# Tuning a minibinder against a DUF2141 protein

The target was a DUF2141 domain-containing protein from Alphaproteobacteria. Its binding site combined strands bearing aromatic and charged side chains with surrounding loops and a little helix.

Target sequence: MRLTVEVGRLKSETGEVTVTIYPSDPSRFLAPRGKLLRLRVPASAPTTEACFNLPKADIYAVAVYHDANGNHDFDRNAVGLPTEGYGFSNDAPSRFGVPSFDSARISVKSGENTIRVRMRYGR

The starting design was a 68-residue minibinder with three helices.

Starting sequence: MEVSELSERQLAVAASLAFKYLIKDEYDYEETLRRLEENGIDVSRYRGDEAAFRRYLAALFGAYYGNN

In silico complex, binder last:
């Protein structure tokens, strides 16, 4: 099953966009070693794409982030404001924390599948 | 420490650490605790309770990155 993730609303073309696919197990969503697949691609603004070959037609969730500073080591400069962007499938909201698996779940079917995720940036 | 008790600088640092732990999967539980403490953020109440710590980090993420 082919999944194209179109990530929109990037504010810059520096650094990389990381796209992570989570399987249909809610306990793995945004958890240590919970991911199924991950790709890092050069950032392209306003839209960046990543394509995945998924093992089966199933329910998945997608998380994206934009590291505009090329994955800079946080402990070297703990004072700077975060520059990372983030997003989740279904544009799942984060106002009370990270989204639930159920809010971000998508159905991937046989053949070609496309989703769009809007990049959001913090304060 | 409660999220509301953090200075703006502490909140920005804590949010970056929450991002690294929850989203990037770059730091583990012990490393994240240590770095928070190095920045003056008391997280001793979460030692031995990773589930509570993850909820705390999720709240930090929402407070900084959530839609204001």
């Amino acid at each position: 099953m082919r999944l194209t993730v179109e990530v929109g609303r990037l504010k810059s073309e520096t650094g990389e966009v990381t796209v992570t696919i989570y399987p249909s197990d809610p306990s793995r969503f945004l958890a240590p070693r919970g991911k199924l697949l991950r790709l890092r691609v050069p950032a392209s603004a306003p839209t960046t794409e990543a394509c995945f070959n998924l093992p089966k037609a199933d329910i998945y969730a997608v998380a994206v982030y934009h590291d505009a500073n090329g994955n800079h080591d946080f402990d070297r400069n703990a004072v700077g404001l975060p520059t990372e962007g983030y997003g989740f499938s279904n544009d799942a909201p984060s106002r009370f924390g990270v989204p639930s698996f159920d809010s971000a779940r998508i159905s991937v079917k046989s053949g070609e599948n496309t989703i769009r995720v809007r990049m959001r940036y913090g304060r | 420490m409660e999220v509301s008790e953090l200075s703006e600088r502490q909140l920005a640092v804590a949010a970056s650490l929450a991002f690294k732990y929850l989203i990037k999967d770059e730091y583990d539980y012990e490393e994240t605790l240590r770095r928070l403490e190095e920045n003056g953020i008391d997280v001793s109440r979460y030692r031995g309770d990773e589930a509570a710590f993850r909820r705390y980090l999720a709240a930090l993420f929402g407070a900084y990155y959530g839609n204001n």

Every verdict on binding came from assessing a predicted interface, so structures and outcomes alike were computed, not measured. Each round altered the baseline, the best design up to that point, and was compared with it.

## Round 1: Leu22→Phe + Tyr65→Phe

With Leu22→Phe + Tyr65→Phe, computed binding went up, and the pair entered the baseline. In helix 1, Leu22 had only grazed target Leu30 and Val98, whereas the larger phenylalanine rested against Val98. In helix 3, binder residue 65 shed its hydroxyl and its contact with target Pro82, but still met target Tyr86 and Gly122. Neither substitution could be credited separately.

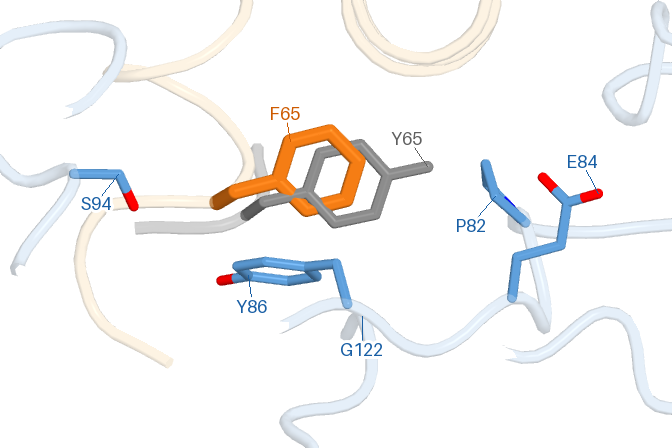
Binder Tyr65→Phe near target Pro82, Tyr86 and Gly122, with the old side chain gray, the new one orange and target residues blue. Here and below, any dashes link polar atoms that lie close in one sampled model; the discussion ignores those that don't recur across predictions.

## Round 2: Asp25→Pro

Asp25→Pro was expected to hurt and was discarded. From the loop after helix 1, the aspartate had formed a salt bridge with target Lys35 and a hydrogen bond to the backbone of target Arg33. Proline lay against target Pro32 but could supply neither polar interaction, which probably explained the decline.

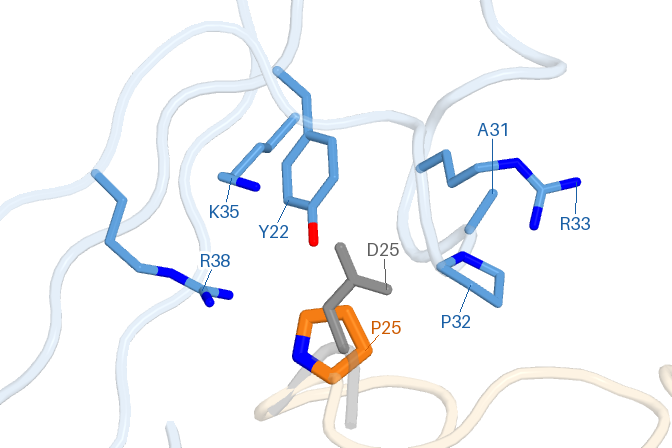
Asp25→Pro beside target Pro32, Arg33 and Lys35.

## Round 3: Lys20→Asp

Lys20→Asp left computed binding about level, so the baseline stood. The helix 1 lysine had leaned on target Phe74, while the shorter aspartate found no lasting partner. That contact apparently contributed little.

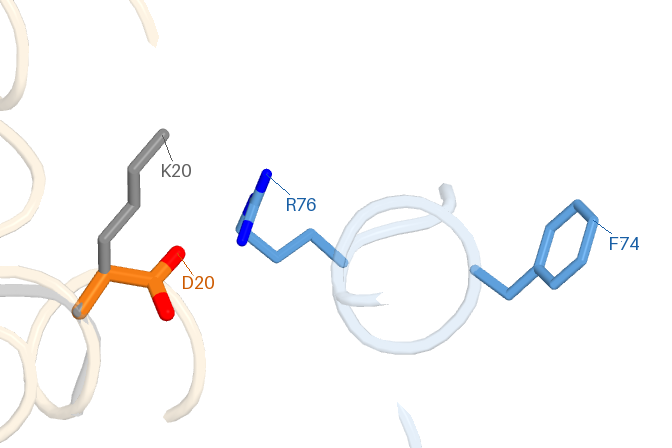
Lys20→Asp with target Phe74 and Arg76.

## Round 4: Phe22→Ile + Ala58→Val

Computed binding went down with Phe22→Ile + Ala58→Val, and both were dropped. Isoleucine merely brushed target Val98, where the ring had packed. In helix 3, Val58 met target Gly97, while binder Phe61 lost contact with target Ser94. Weaker packing at position 22 was a plausible cause, although the valine could also have been responsible.

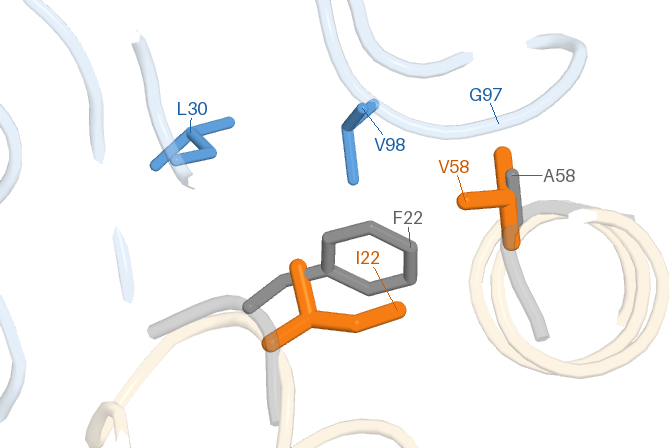
Phe22→Ile + Ala58→Val near target Leu30, Gly97 and Val98.

## Round 5: Phe19→Gln

Phe19→Gln lowered computed binding and was not kept. The helix 1 phenylalanine had nestled against target Tyr65, Glu84 and Tyr86, all on strands. Glutamine only skimmed target residues 84 to 86, suggesting that a flexible amide was a poor replacement for a flat, nonpolar ring.

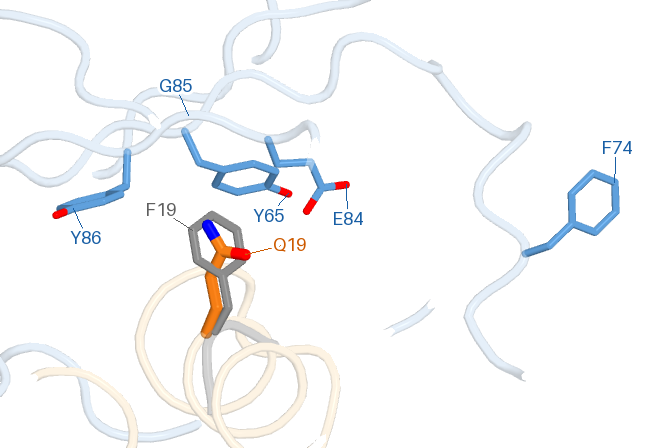
Phe19→Gln facing target Tyr65, Glu84 and Tyr86.

## Round 6: Phe19→Asn

Phe19→Asn was expected to hurt severely, so phenylalanine stayed. Asparagine touched target Tyr86 and hydrogen-bonded to it, but gave up the contacts with target Tyr65 and Glu84. The new bond apparently could not repay the lost packing.

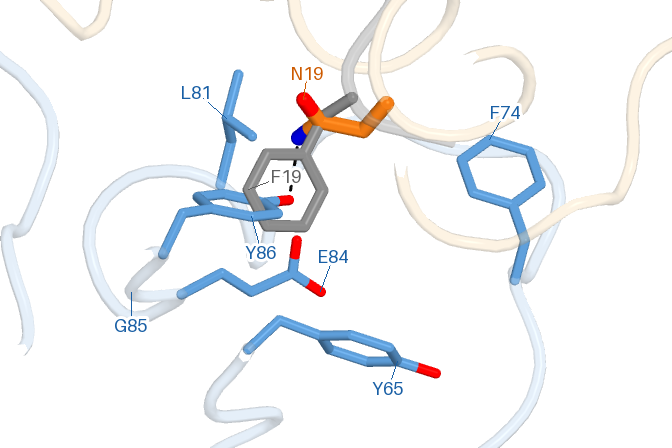
Phe19→Asn among target Tyr65, Glu84 and Tyr86.

## Round 7: Tyr27→Leu

Tyr27→Leu was expected to help and joined the baseline. The loop tyrosine had rested on target Pro32, which leucine scarcely reached. Elsewhere, binder Phe65 regained contact with target Pro82. These changes offered no clear explanation for the gain.

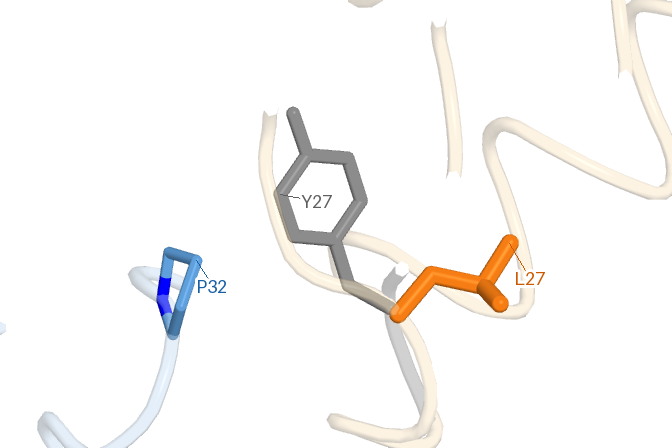
Tyr27→Leu next to target Pro32.

## Round 8: Val13→Ile + Tyr21→Ile + Leu33→Met + Ala58→Ser

Together, Val13→Ile + Tyr21→Ile + Leu33→Met + Ala58→Ser raised computed binding, and all four were carried forward. Ala58 had hardly touched the target, whereas serine's hydroxyl bonded to the backbone of target Val98. In helix 1, Ile13 lost valine's contact with target Val79, and Ile21 packed against target Pro32 as tyrosine had. Position 33, in helix 2, remained out of steady contact, while binder Tyr29 newly reached target Pro32. The serine's hydrogen bond may have contributed, but its effect was not isolated.

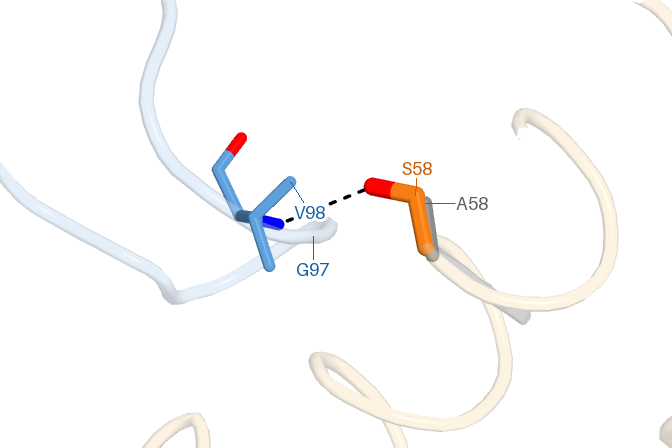
Ala58→Ser beside target Gly97 and Val98.

## Round 9: Phe19→Val

Computed binding fell with Phe19→Val, which was rejected. Of the ring's contacts with target Tyr65, Glu84 and Tyr86, only a faint touch on Glu84 survived. Nonpolar character alone seemed insufficient without phenylalanine's reach and shape.

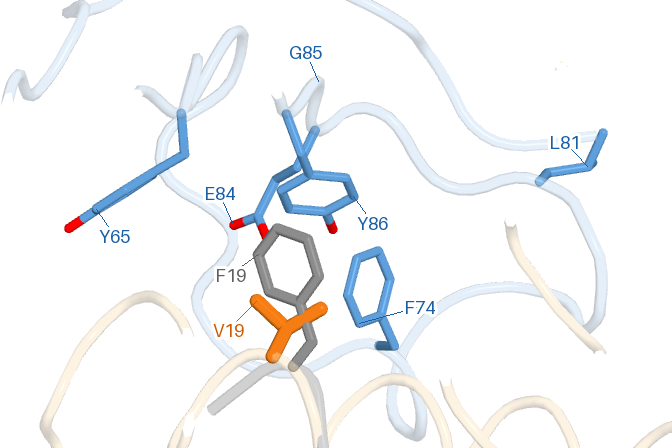
Phe19→Val opposite target Tyr65, Glu84 and Tyr86.

## Round 10: Phe65→Asn

Phe65→Asn was expected to hurt, and the baseline was retained. Asparagine still lay against target Tyr86, but the backbone hydrogen bond to that residue disappeared. Both tyrosine and phenylalanine had supported this bond, so an aromatic ring may have helped seat the end of helix 3.

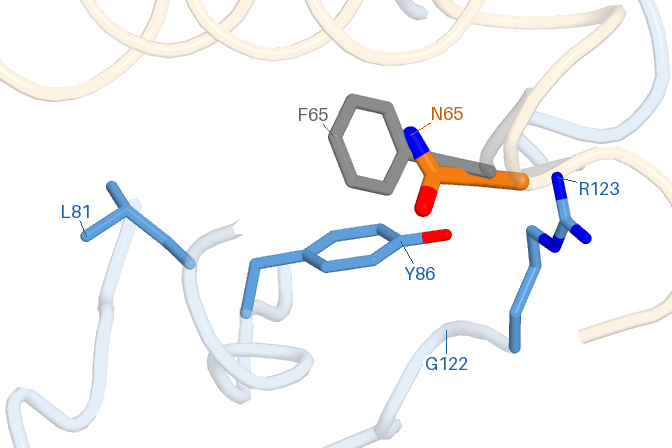
Phe65→Asn near target Tyr86, Gly122 and Arg123.

## Round 11: Phe22→Tyr + Lys24→Trp + Asp28→Tyr + Arg34→Leu

Phe22→Tyr + Lys24→Trp + Asp28→Tyr + Arg34→Leu sent computed binding sharply down, and none was kept. At the end of helix 1, Trp24 touched target Tyr65 and Glu84 but could not reproduce lysine's salt bridge to Glu84. Binder Tyr22 kept target Val98 and added Leu30, while loop residue 28 lost contact with target Pro32. Position 34, in helix 2, had no stable partner before or after. The missing salt bridge was one possible cause among several.

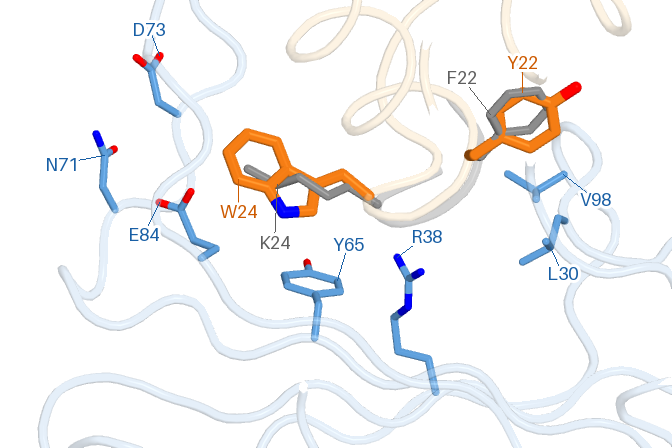
Lys24→Trp + Phe22→Tyr with target Leu30, Tyr65, Glu84 and Val98.

## Round 12: Ser16→Arg + Lys24→Phe

The pair Ser16→Arg + Lys24→Phe was expected to hurt and was set aside. Position 16, in helix 1, exchanged target Leu81 for Phe74. Phe24 preserved packing against target Tyr65 and the backbone hydrogen bond to target Arg38, but lacked the charge to pair with target Glu84. Binder Phe19 also parted from target Tyr65. Either substitution could have caused the decline.

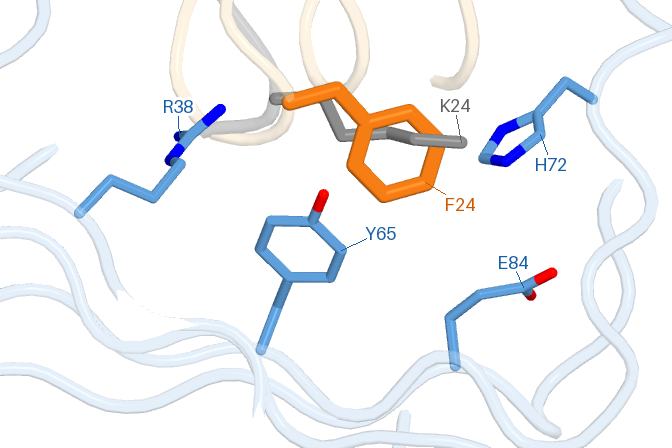
Lys24→Phe among target Arg38, Tyr65 and Glu84.

## Round 13: Ala63→Arg

Ala63→Arg made little difference to computed binding and was not adopted. Neither residue at this helix 3 position held a lasting contact with the target, consistent with the neutral result.

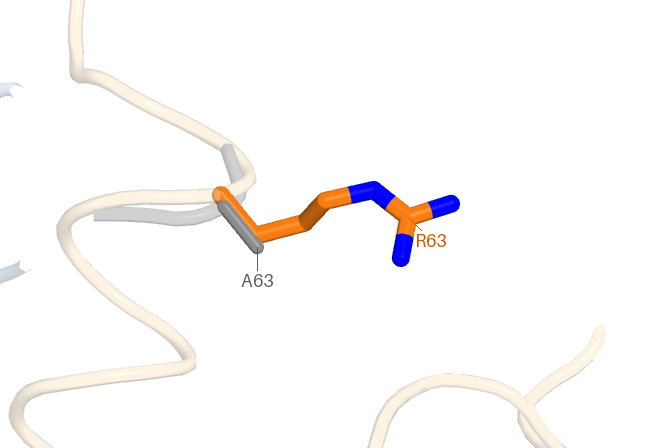
Ala63→Arg, with no target residue close enough to draw.

## Round 14: Asn39→Ser

Computed binding held roughly steady after Asn39→Ser, leaving the baseline unchanged. Serine lost the helix 2 asparagine's glancing contact with target Asn77, which seemed dispensable.

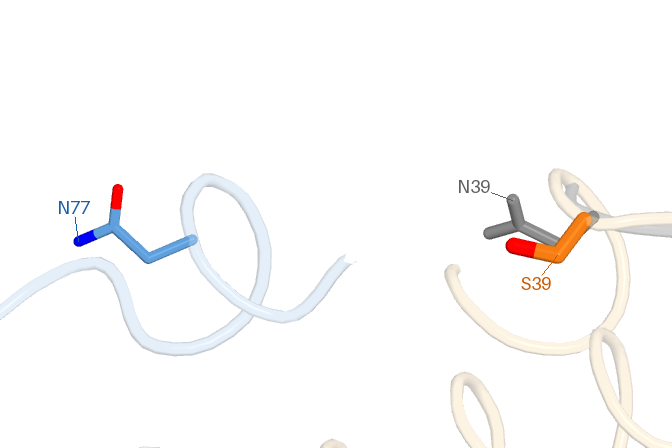
Asn39→Ser near target Asn77.

## Round 15: Lys24→Asp

Lys24→Asp was expected to hurt greatly, and lysine was retained. Aspartate kept the backbone bond to target Arg38 and added a hydrogen bond to target Tyr65, but the salt bridge to target Glu84 vanished. Binder Phe19 also lost its packing against that glutamate. This lone substitution suggested that positive charge mattered here, with its reversal probably turning attraction into repulsion.

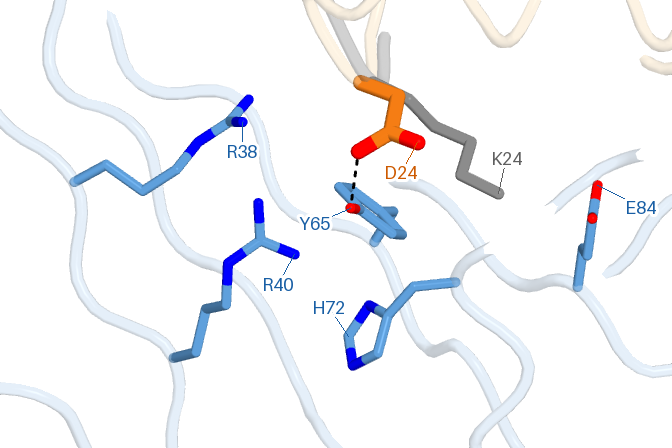
Lys24→Asp facing target Arg38, Tyr65 and Glu84.

## Round 16: Phe19→Trp + Ile21→Trp + Lys24→Thr + Ala63→Ile

Computed binding dropped steeply with Phe19→Trp + Ile21→Trp + Lys24→Thr + Ala63→Ile, and the set was discarded. Trp19 kept phenylalanine's partners and added target Phe74, Trp21 stayed on target Pro32, and Ile63 made no steady contact. Thr24 lost the salt bridge to target Glu84, although binder Lys20 gained one to target Asp75. The loss of Lys24 was a likely contributor, but a cost from the bulky tryptophans could not be excluded.

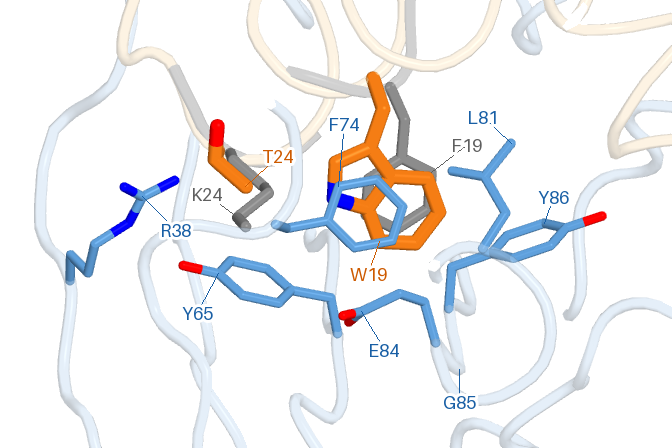
Phe19→Trp + Lys24→Thr with target Tyr65, Phe74, Glu84 and Tyr86.

## Round 17: Asp25→Glu + Glu38→Tyr + Ser58→Trp + Phe61→Trp

Asp25→Glu + Glu38→Tyr + Ser58→Trp + Phe61→Trp was expected to hurt badly and was rejected. Glu25 still paired with target Lys35 but lost the bond to the backbone of target Arg33. In helix 2, Tyr38 replaced a salt bridge to target Arg76 with packing. Trp58 lay against target Leu30 and Val98 without serine's hydrogen bond, while Trp61 stayed on target Tyr86 and bonded to the backbone of target Ser94. Binder Phe22 lost target Val98 and binder Phe65 lost target Tyr86, hinting that the larger rings displaced their neighbors.

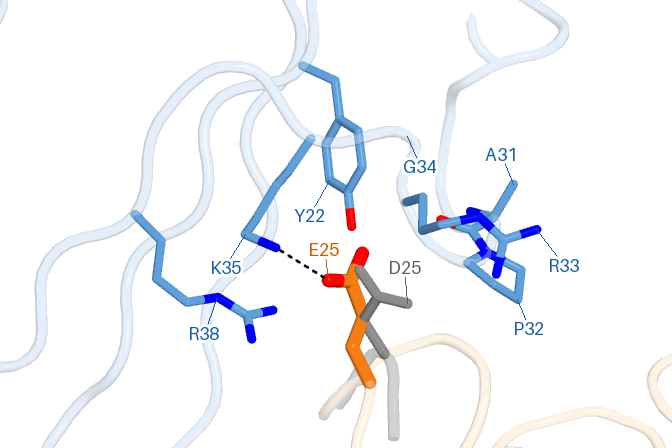
Asp25→Glu beside target Pro32, Arg33 and Lys35.

## The final design

The best design was the baseline from round 8, whose computed binding was far above that of the start. It carried Val13→Ile + Tyr21→Ile + Leu22→Phe + Tyr27→Leu + Leu33→Met + Ala58→Ser + Tyr65→Phe, and its interface was predicted with confidence.

Final sequence: MEVSELSERQLAIAASLAFKIFIKDELDYEETMRRLEENGIDVSRYRGDEAAFRRYLSALFGAYFGNN

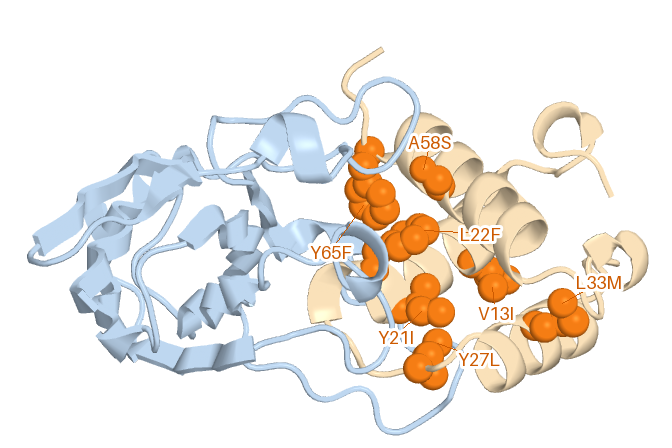
The final complex, with the target pale blue, the binder pale orange and side chains that differ from the start as orange spheres.

## What the target wanted from a binder

The predictions favored aromatic packing supported by complementary charges. The clearest preferences were for phenylalanine at binder position 19, against target Tyr65, Glu84 and Tyr86; lysine at 24, paired with target Glu84; aspartate at 25, engaging target Arg33 and Lys35; and an aromatic ring at 65, on target Tyr86.

Binder Phe22, Ser58 and Phe61 gathered around target Val98, suggesting a preference for moderate rings and a small hydrogen-bond donor, although these positions changed only in combinations. Leucine was favored over tyrosine at binder position 27, while positions 20, 39 and 63 tolerated the single substitutions tried.

The predictions disfavored smaller or polar residues at binder position 19, proline at 25, asparagine at 65 and especially negative charge at 24. Combinations that added bulky rings while sacrificing salt bridges also lowered computed binding, even when they created new contacts.